User: The target is 50S ribosomal protein L18 from Pentapetalae.

Target sequence: MMKSKYVLRVFLSAKHMTANVVEWNERRVVAEASTVEHAISNAFEWGRSCNEKAAESIGEVLAMRLKTEEPGARSGVHIDVENEIKKKGVECKEGIWAVINALRNRGVKVITDEDHNKGS

Starting minibinder: MEELFREGMLAAFKAFLKTFGDLSKSDKESLTFNVPVTMPSGKTYTFSMELKKDKIESPEELYNTQEFFLQGFDEFFDRIEALQ

Predicted structure:
Amino acid sequence: MMKSKYVLRVFLSAKHMTANVVEWNERRVVAEASTVEHAISNAFEWGRSCNEKAAESIGEVLAMRLKTEEPGARSGVHIDVENEIKKKGVECKEGIWAVINALRNRGVKVITDEDHNKGS
Amino acid sequence: MEELFREGMLAAFKAFLKTFGDLSKSDKESLTFNVPVTMPSGKTYTFSMELKKDKIESPEELYNTQEFFLQGFDEFFDRIEALQ
Repeated sequence: MMKSKYVLRVFLSAKHMTANVVEWNERRVVAEASTVEHAISNAFEWGRSCNEKAAESIGEVLAMRLKTEEPGARSGVHIDVENEIKKKGVECKEGIWAVINALRNRGVKVITDEDHNKGS
Repeated sequence: MEELFREGMLAAFKAFLKTFGDLSKSDKESLTFNVPVTMPSGKTYTFSMELKKDKIESPEELYNTQEFFLQGFDEFFDRIEALQ
């Protein structure tokens, strides 16, 4: 049985992008990053359906915050990519993956549904 | 209007996180936060949201609640902008 499970969520609209990591057993948001923060806001392009540069910046900031706030999460953060695309629309797929890849590039192990679902 | 949106959303974001933290530590079933936005016309409109404890008890419920909050503020801002 797993003692802790960390889940990455992405939130997106025409006006902002936000992501957080939640430790789901205790219902805690352990790290969060958003384009409404001045440090990230310049990467966000209003009116774009997919903000890949903003997504990269969010992932980088989130990785740094995980290192400080919840180092144990770096060993496994889960995301259901299919569910994220369902909630945001298929046009946001690249932004979701940009967050994931920015985390991976910073040493965070990200576990996706697609990693498990490769069977054909 | 982009800067006014960012200032308003930042204030709303901080209020949401503070309220979430307060509710998580409380025996209360809900807390409400309010975010005033003053338009260039001088009129002030208030975004209000009630956070219910049963809507933040699981990661999926928290996800849905935060998504609702963020989209709700987007729609609020669009509506008050259209009233100008």

All structures and mutation effects here are computed predictions, not measurements.

How do the binder mutations L62->Y and D74->H look for binding?

Reply: Poor; predicted binding deteriorates. In the binder's second helix, L62 has no stable target contact, while D74 hydrogen-bonds to target S13 and rests against target K15. The mutant cannot be placed reliably, so its contacts are unknown. Losing a negative charge beside lysine may hurt, but so may the bulkier tyrosine.

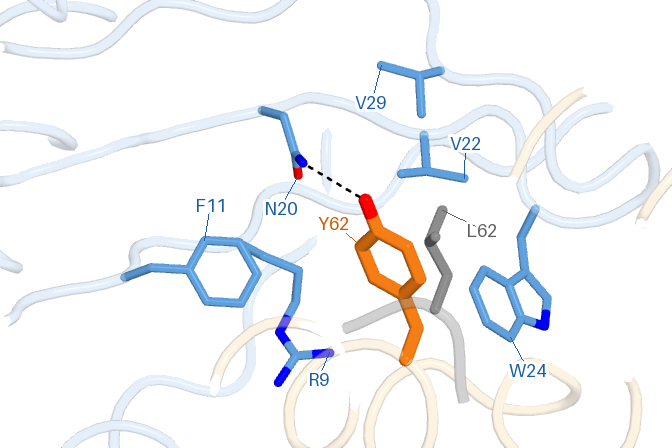
L62->Y near target R9, F11 and W24, with the old side chain gray, the new one orange and target residues blue. These views use one predicted model apiece and draw its polar contacts as dashes; some don't hold up in repeat predictions, and the text doesn't count them.

User: Does Y63->W with E67->D give better affinity than the starting design has?

Reply: No, poorer predicted affinity. Binder Y63 sits among target R9, F11, E84 and K87, hydrogen-bonding to E84, K88 and the V10 backbone. Binder E67 touches target F11 and forms a salt bridge with K87. The mutant's placement is uncertain, but tryptophan lacks tyrosine's hydroxyl and aspartate has less reach than glutamate, so either could disrupt this network.

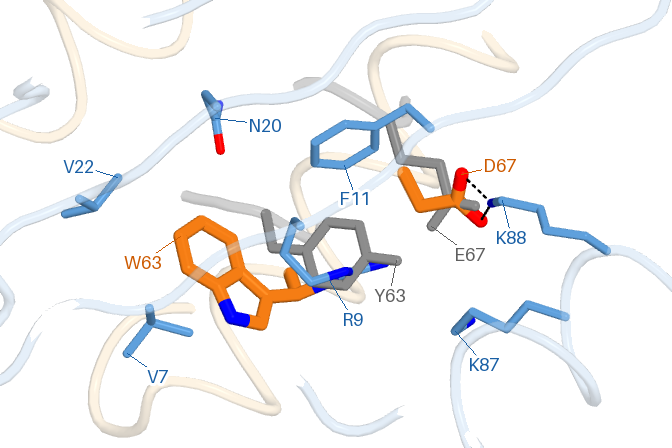
Y63->W and E67->D near target R9, F11, K87 and K88.

User: Quick sanity check on R6->W with E67->I: gain, loss, or wash?

Reply: A large predicted loss. R6, in the binder's first helix, only grazes target S41 and W46, whereas isoleucine at 67 cannot keep the salt bridge to target K87. No dependable bound arrangement emerges, and the lost charge cannot be separated from the added bulk of tryptophan.

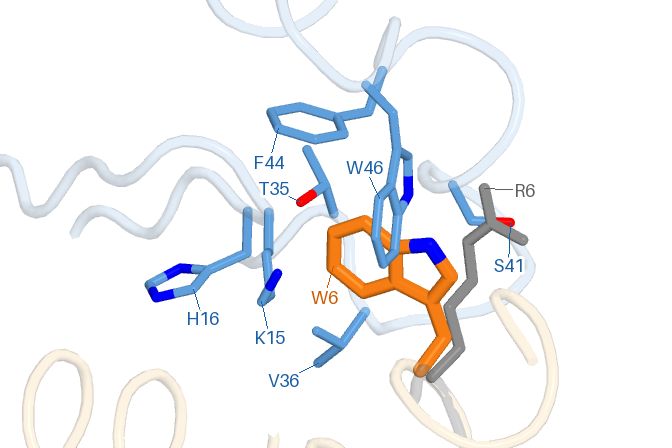
R6->W laid onto the earlier design's pose, near target V36, S41 and W46.

User: How does Y63->E alone look for binding?

Reply: Poor; binding is expected to weaken, and the mutant's position on the target is unresolved. Glutamate might seem suited to target R9, K87 and K88, but it gives up the ring's broad packing surface and could repel target E84. This site seems to need more than a complementary charge.

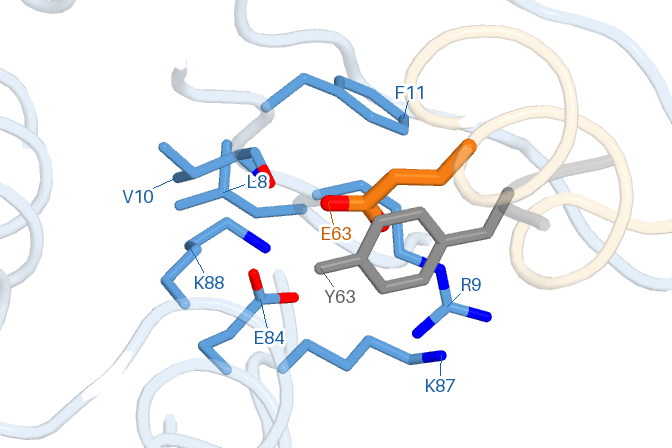
Y63->E laid onto the earlier design's pose, near target R9, E84, K87 and K88.

User: Does combining P59->L with Y63->E improve on the starting affinity?

Reply: No, predicted affinity is far poorer. Binder P59 lies against target W24 at the start of the second helix. The pair fares worse than Y63->E alone, suggesting that proline's compact ring helps the fit or shapes the helix start, though there is no trustworthy mutant complex to inspect.

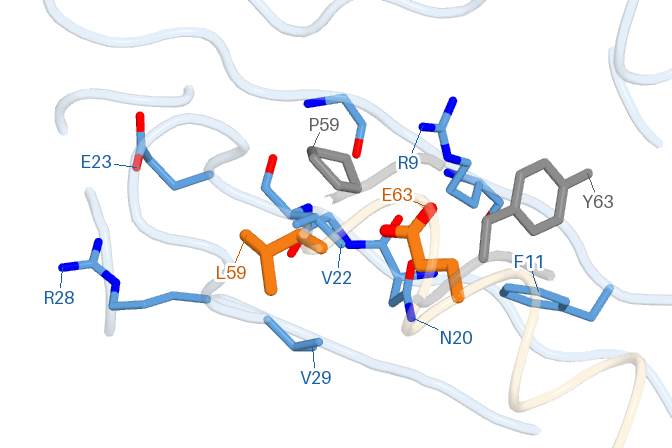
P59->L and Y63->E laid onto the earlier design's pose, near target R9, F11 and V22.

User: Is E60->Q a gain, a loss, or a wash?

Reply: A wash in the predictions. Binder E60 forms a salt bridge with target K87, which the neutral glutamine only brushes. That bridge appears dispensable, perhaps because binder N64 and E67 also engage the same lysine.

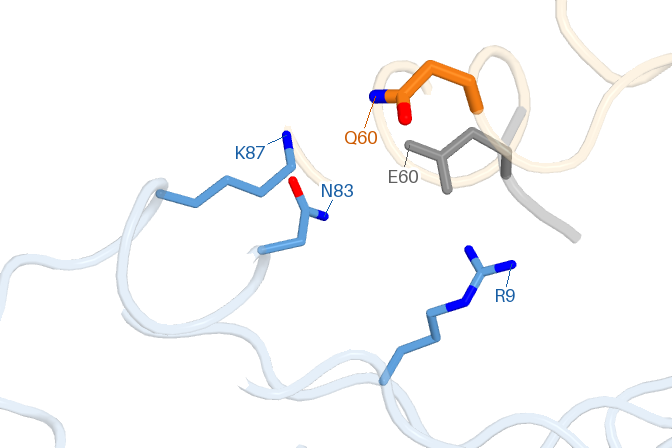
E60->Q near target R9, N83 and K87.

User: How does R6->M look for binding?

Reply: Unremarkable, with predicted binding about unchanged. Where arginine skims target S41 and W46, methionine settles against target V36, H38 and S41. A flexible nonpolar chain is a reasonable neighbor for valine, but the added contact brings no clear benefit. The start remains the best design so far.

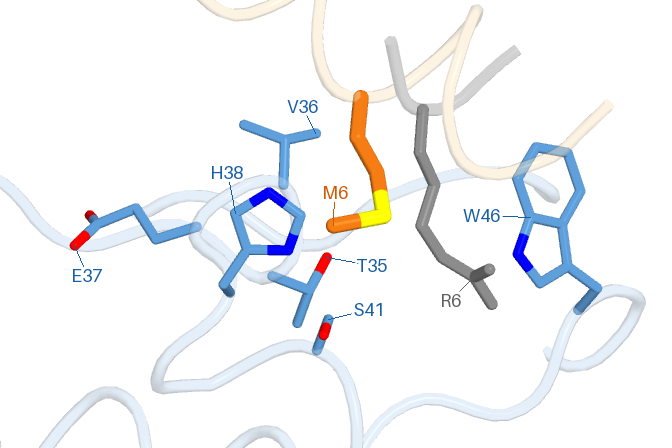
R6->M near target V36, H38, S41 and W46.

User: Does F13->Q give this binder better affinity?

Reply: Yes, far better predicted affinity. In the first helix, binder F13 presses against target T18 and E32, while glutamine hydrogen-bonds to T18. An amide probably suits this polar stretch of strand better than a greasy ring, which covers polar groups without offering them a partner. Although binder D74 loses its packing against target K15, this becomes the best design so far.

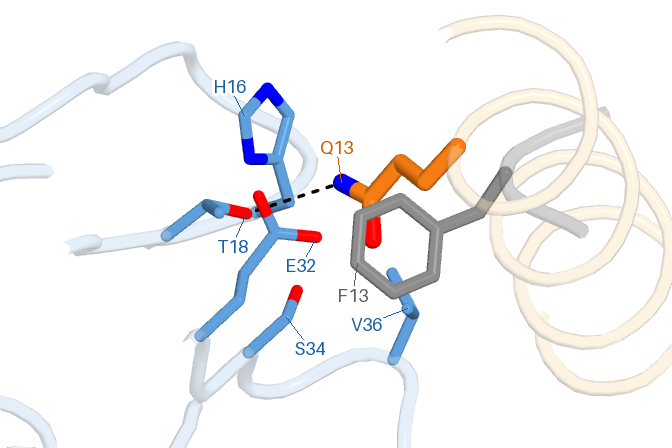
F13->Q near target H16, T18 and E32.

User: Quick check on adding F5->Y and L17->N: gain, loss, or wash?

Reply: A predicted gain. Binder Y5 lies against target K15 and W46, as phenylalanine does. Binder N17 keeps leucine's contact with target V29 and adds a hydrogen bond to target E32, while binder E57 loses its backbone hydrogen bond to target R27. The new polar pairing is a plausible cause, but neither mutation is tested alone. Both carry forward with Q13.

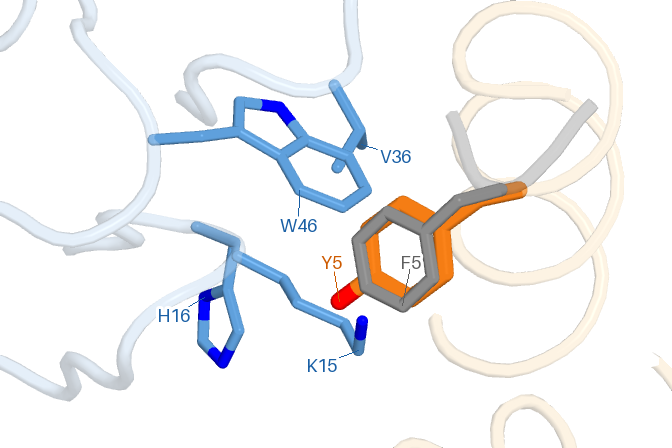
F5->Y near target K15, H16 and W46.

User: How does Q66->L look against that design?

Reply: Poor; modelled binding deteriorates. Binder Q66, in the second helix, touches target F11 and hydrogen-bonds to target R9. Leucine keeps only the F11 contact. The backbone bond from binder E57 to target R27 returns, but apparently does not make up for losing the polar tip at 66.

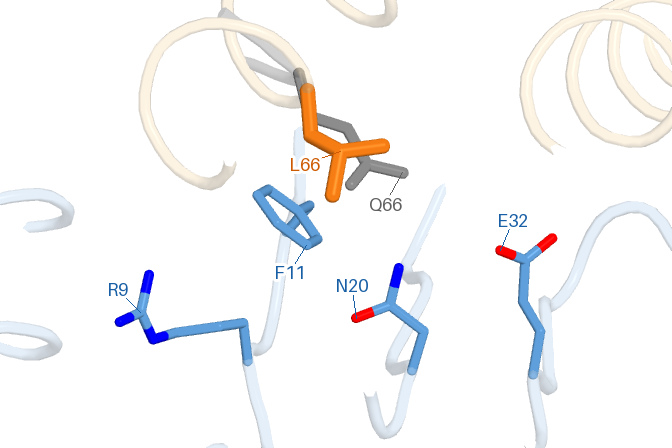
Q66->L near target R9, F11 and N20.

User: Does S58->Y with Q66->Y give better affinity than the best design so far?

Reply: No, about equal predicted affinity. Binder loop position 58 only grazes target W24 with either residue. Binder Y66 stays against target F11 and hydrogen-bonds to E32 instead of R9, while the backbones of binder E57 and P59 gain bonds to target R27 and R9, respectively. Alongside the leucine result, this suggests that 66 prefers a side chain able to both pack and hydrogen-bond. Neither mutation is kept.

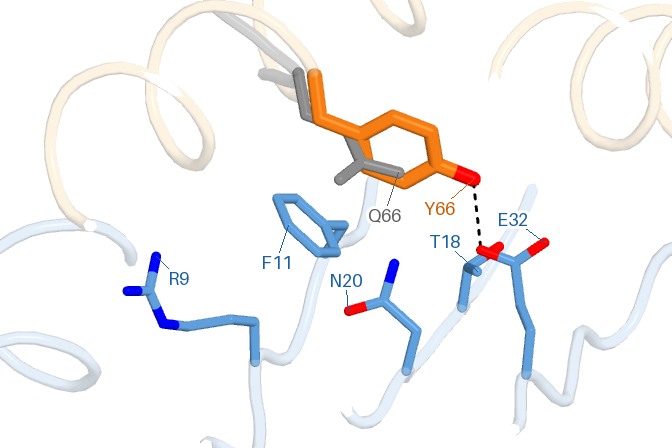
Q66->Y near target R9, F11 and E32.

User: M9->Y with D74->L: gain, loss, or wash?

Reply: A large computed loss. Binder Y9 keeps methionine's contact with target V36 and hydrogen-bonds to target T18, while binder Q13 loses its own bond to T18. Binder L74 gives up aspartate's hydrogen bond to target S13 and its contact with K15, scarcely reaching S13 and A14. Binder Y5 also trades target W46 for H16, and binder R6 trades target S41 for H38. Disturbances on both helices may contribute.

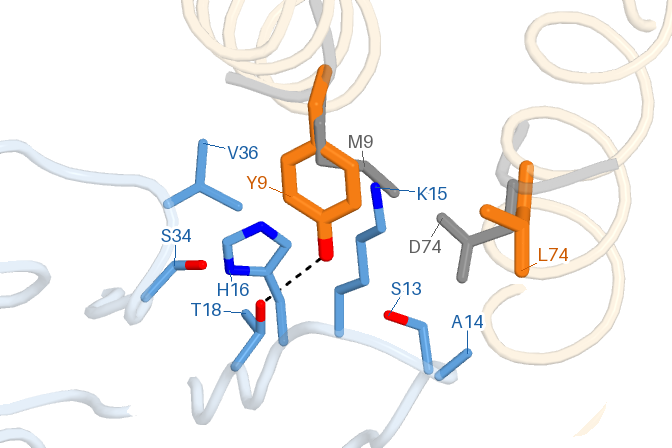
M9->Y and D74->L near target S13, K15, T18 and V36.

User: How do E2->Y and R6->F look for binding?

Reply: Unremarkable, with little change in expected binding. Binder position 2 still leans on target W46, and position 6 meets target V36 and S41, as arginine already does in the best design so far. The aromatic rings seem merely to reproduce existing contacts.

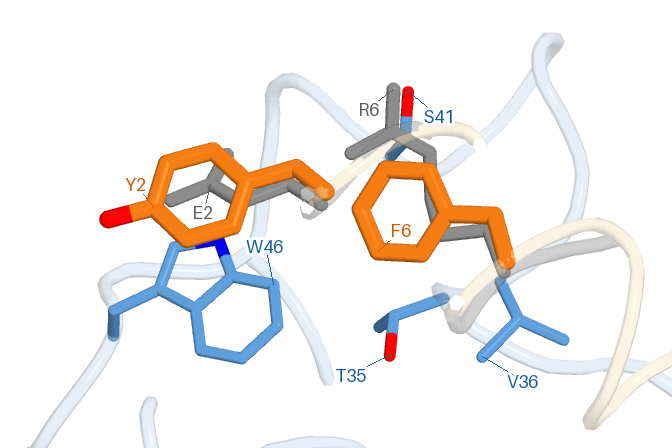
E2->Y and R6->F near target V36, S41 and W46.

User: Does E3->Q with Y5->K give better affinity?

Reply: No, far poorer predicted affinity. Binder E3 has no lasting target contact, whereas Y5 rests against target K15 and W46. Lysine removes that ring and could put a positive charge beside K15. That makes Y5->K the likelier cause, although the mutations come together and the mutant has no reliable placement.

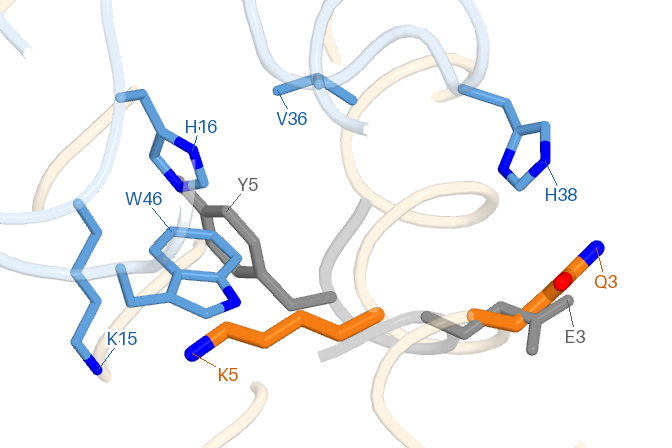
E3->Q and Y5->K near target K15, H16 and W46.

User: Quick sanity check on E60->F: gain, loss, or wash?

Reply: A predicted wash. The salt bridge to target K87 disappears, and phenylalanine finds no consistent partner. As with E60->Q, the result suggests that a salt bridge can appear in a structure while contributing little.

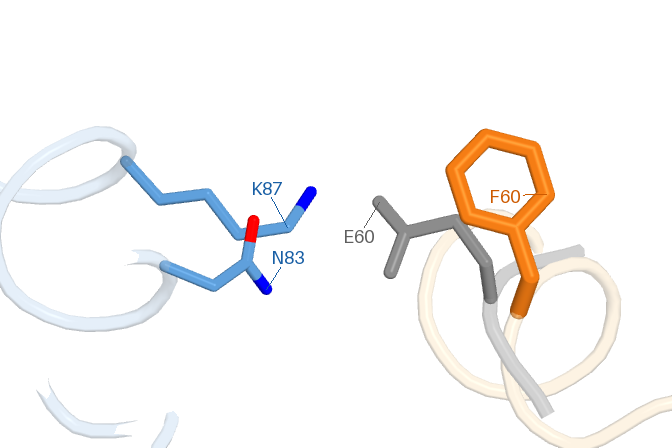
E60->F near target N83 and K87.

User: How does E57->I look for binding?

Reply: Unremarkable; computed binding holds roughly steady. In this binder loop, both glutamate and isoleucine make only glancing contact with target W24 and R27, which probably explains why exchanging a charged side chain for a nonpolar one matters so little.

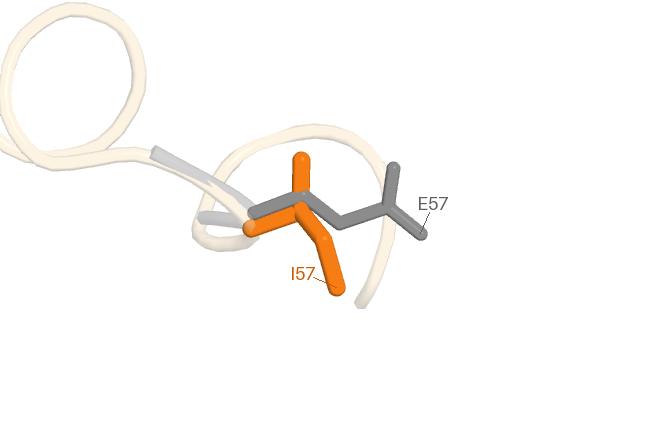
E57->I, with no target residue close enough to be drawn.

User: Does F20->L with L70->H give better affinity than the best design so far?

Reply: Yes, better predicted affinity. The partners stay the same: binder 20 meets target R27, and binder 70 meets target F11 and H16. Elsewhere, binder Q13 gains contact with target E32, binder S24 hydrogen-bonds to the target E26 backbone, and the binder I56 backbone bonds to target R27. A smaller residue at 20 may let this edge settle closer, and histidine may suit the neighboring rings, but their effects cannot be separated. Both carry forward.

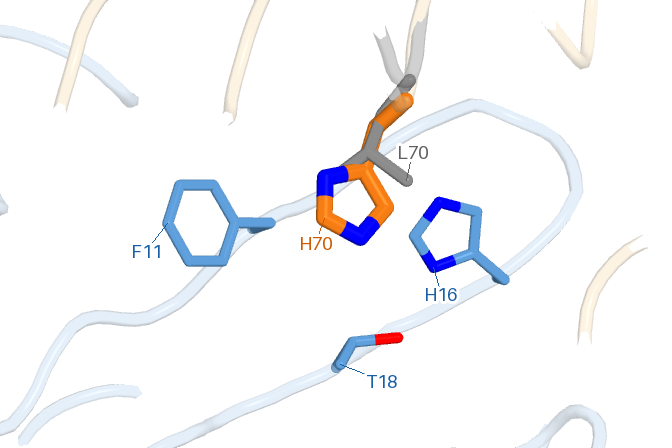
L70->H near target F11, H16 and T18.

User: Is M9->Y with E57->Y a gain, a loss, or a wash?

Reply: A predicted loss. Binder E57 has its backbone bond to target R27 again in the best design so far, and tyrosine preserves it. Binder Y9 keeps target V36, adds H16 and hydrogen-bonds to T18, while binder R6 shifts from target S41 to bond with H38 and the V36 backbone. Binder Q13 loses its T18 bond in both mutants containing Y9, suggesting that tyrosine displaces a useful partner, though it is never tested alone.

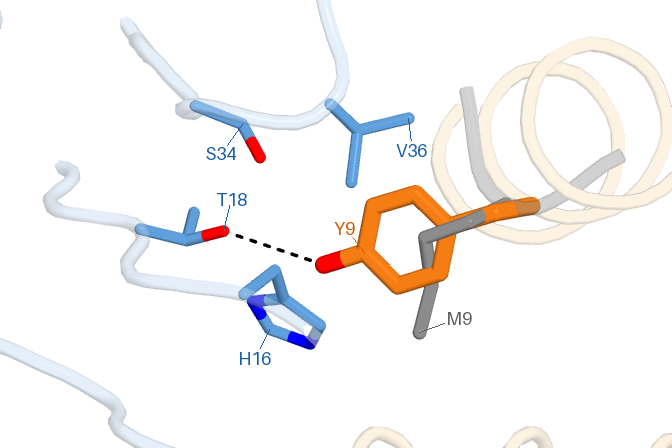
M9->Y near target H16, T18 and V36.

User: How do Q13->H and I56->D look for binding?

Reply: Very poor; predicted binding falls sharply. Binder H13 touches target T18 and E32, but hydrogen-bonds to E32 instead of T18. In the binder loop, D56 loses isoleucine's backbone bond to target R27, and neighboring E57 loses its bond too. Binder Y63 also loses its bond to the target V10 backbone, and binder E67 its packing against target K87. New contacts from binder M9 to target H16 and binder L62 to target R27 apparently cannot compensate. Either mutation could drive this rearrangement.

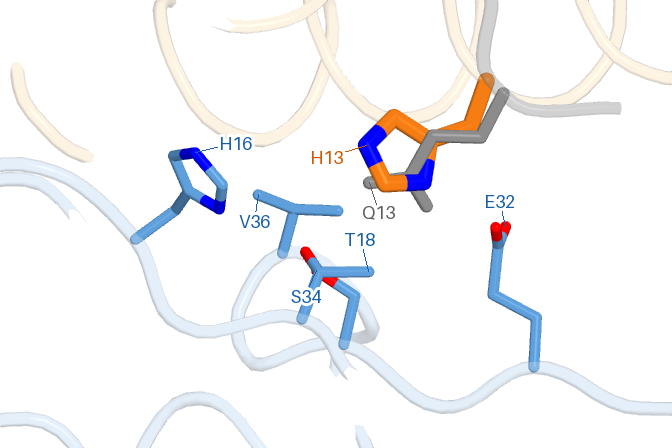
Q13->H near target H16, T18 and E32.

User: Which design is best overall?

Reply: The one carrying F5->Y, F13->Q, L17->N, F20->L and L70->H. It has a confidently modelled interface and is predicted to bind far better than the start.

Its sequence: MEELYREGMLAAQKAFNKTLGDLSKSDKESLTFNVPVTMPSGKTYTFSMELKKDKIESPEELYNTQEFFHQGFDEFFDRIEALQ

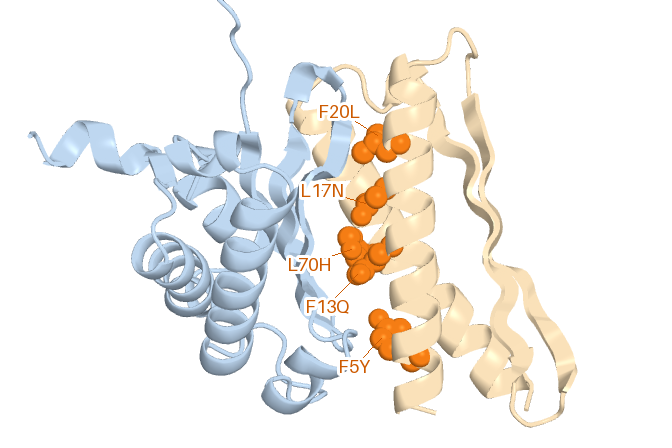
The whole final complex, with the target pale blue, the binder pale orange and side chains that differ from the start as orange spheres.

User: What does this target want from a binder?

Reply: On the binder's first helix, the predictions favor amides facing target T18 and E32: glutamine at 13, the clearest individual improvement, and probably asparagine at 17. Around them, they favor an aromatic ring at 5 against target K15 and W46, methionine at 9 against target V36, and possibly leucine at 20 beside target R27.

On the second helix, they favor tyrosine at 63 for its packing and hydrogen bonds, proline at 59 against target W24, and a side chain capable of hydrogen bonding at 66. Paired mutations give less direct support to glutamate at 67 by target K87, histidine at 70 by target F11 and H16, and aspartate at 74 by target S13 and K15.

Binder positions 2, 57, 58 and 60 appear tolerant, and 6 accepts methionine or phenylalanine. The predictions argue against phenylalanine at 13, glutamate at 63 and leucine at 66. More tentatively, they disfavor lysine at 5, aspartate at 56, and changes at 9 or 13 that break the hydrogen bond between binder Q13 and target T18.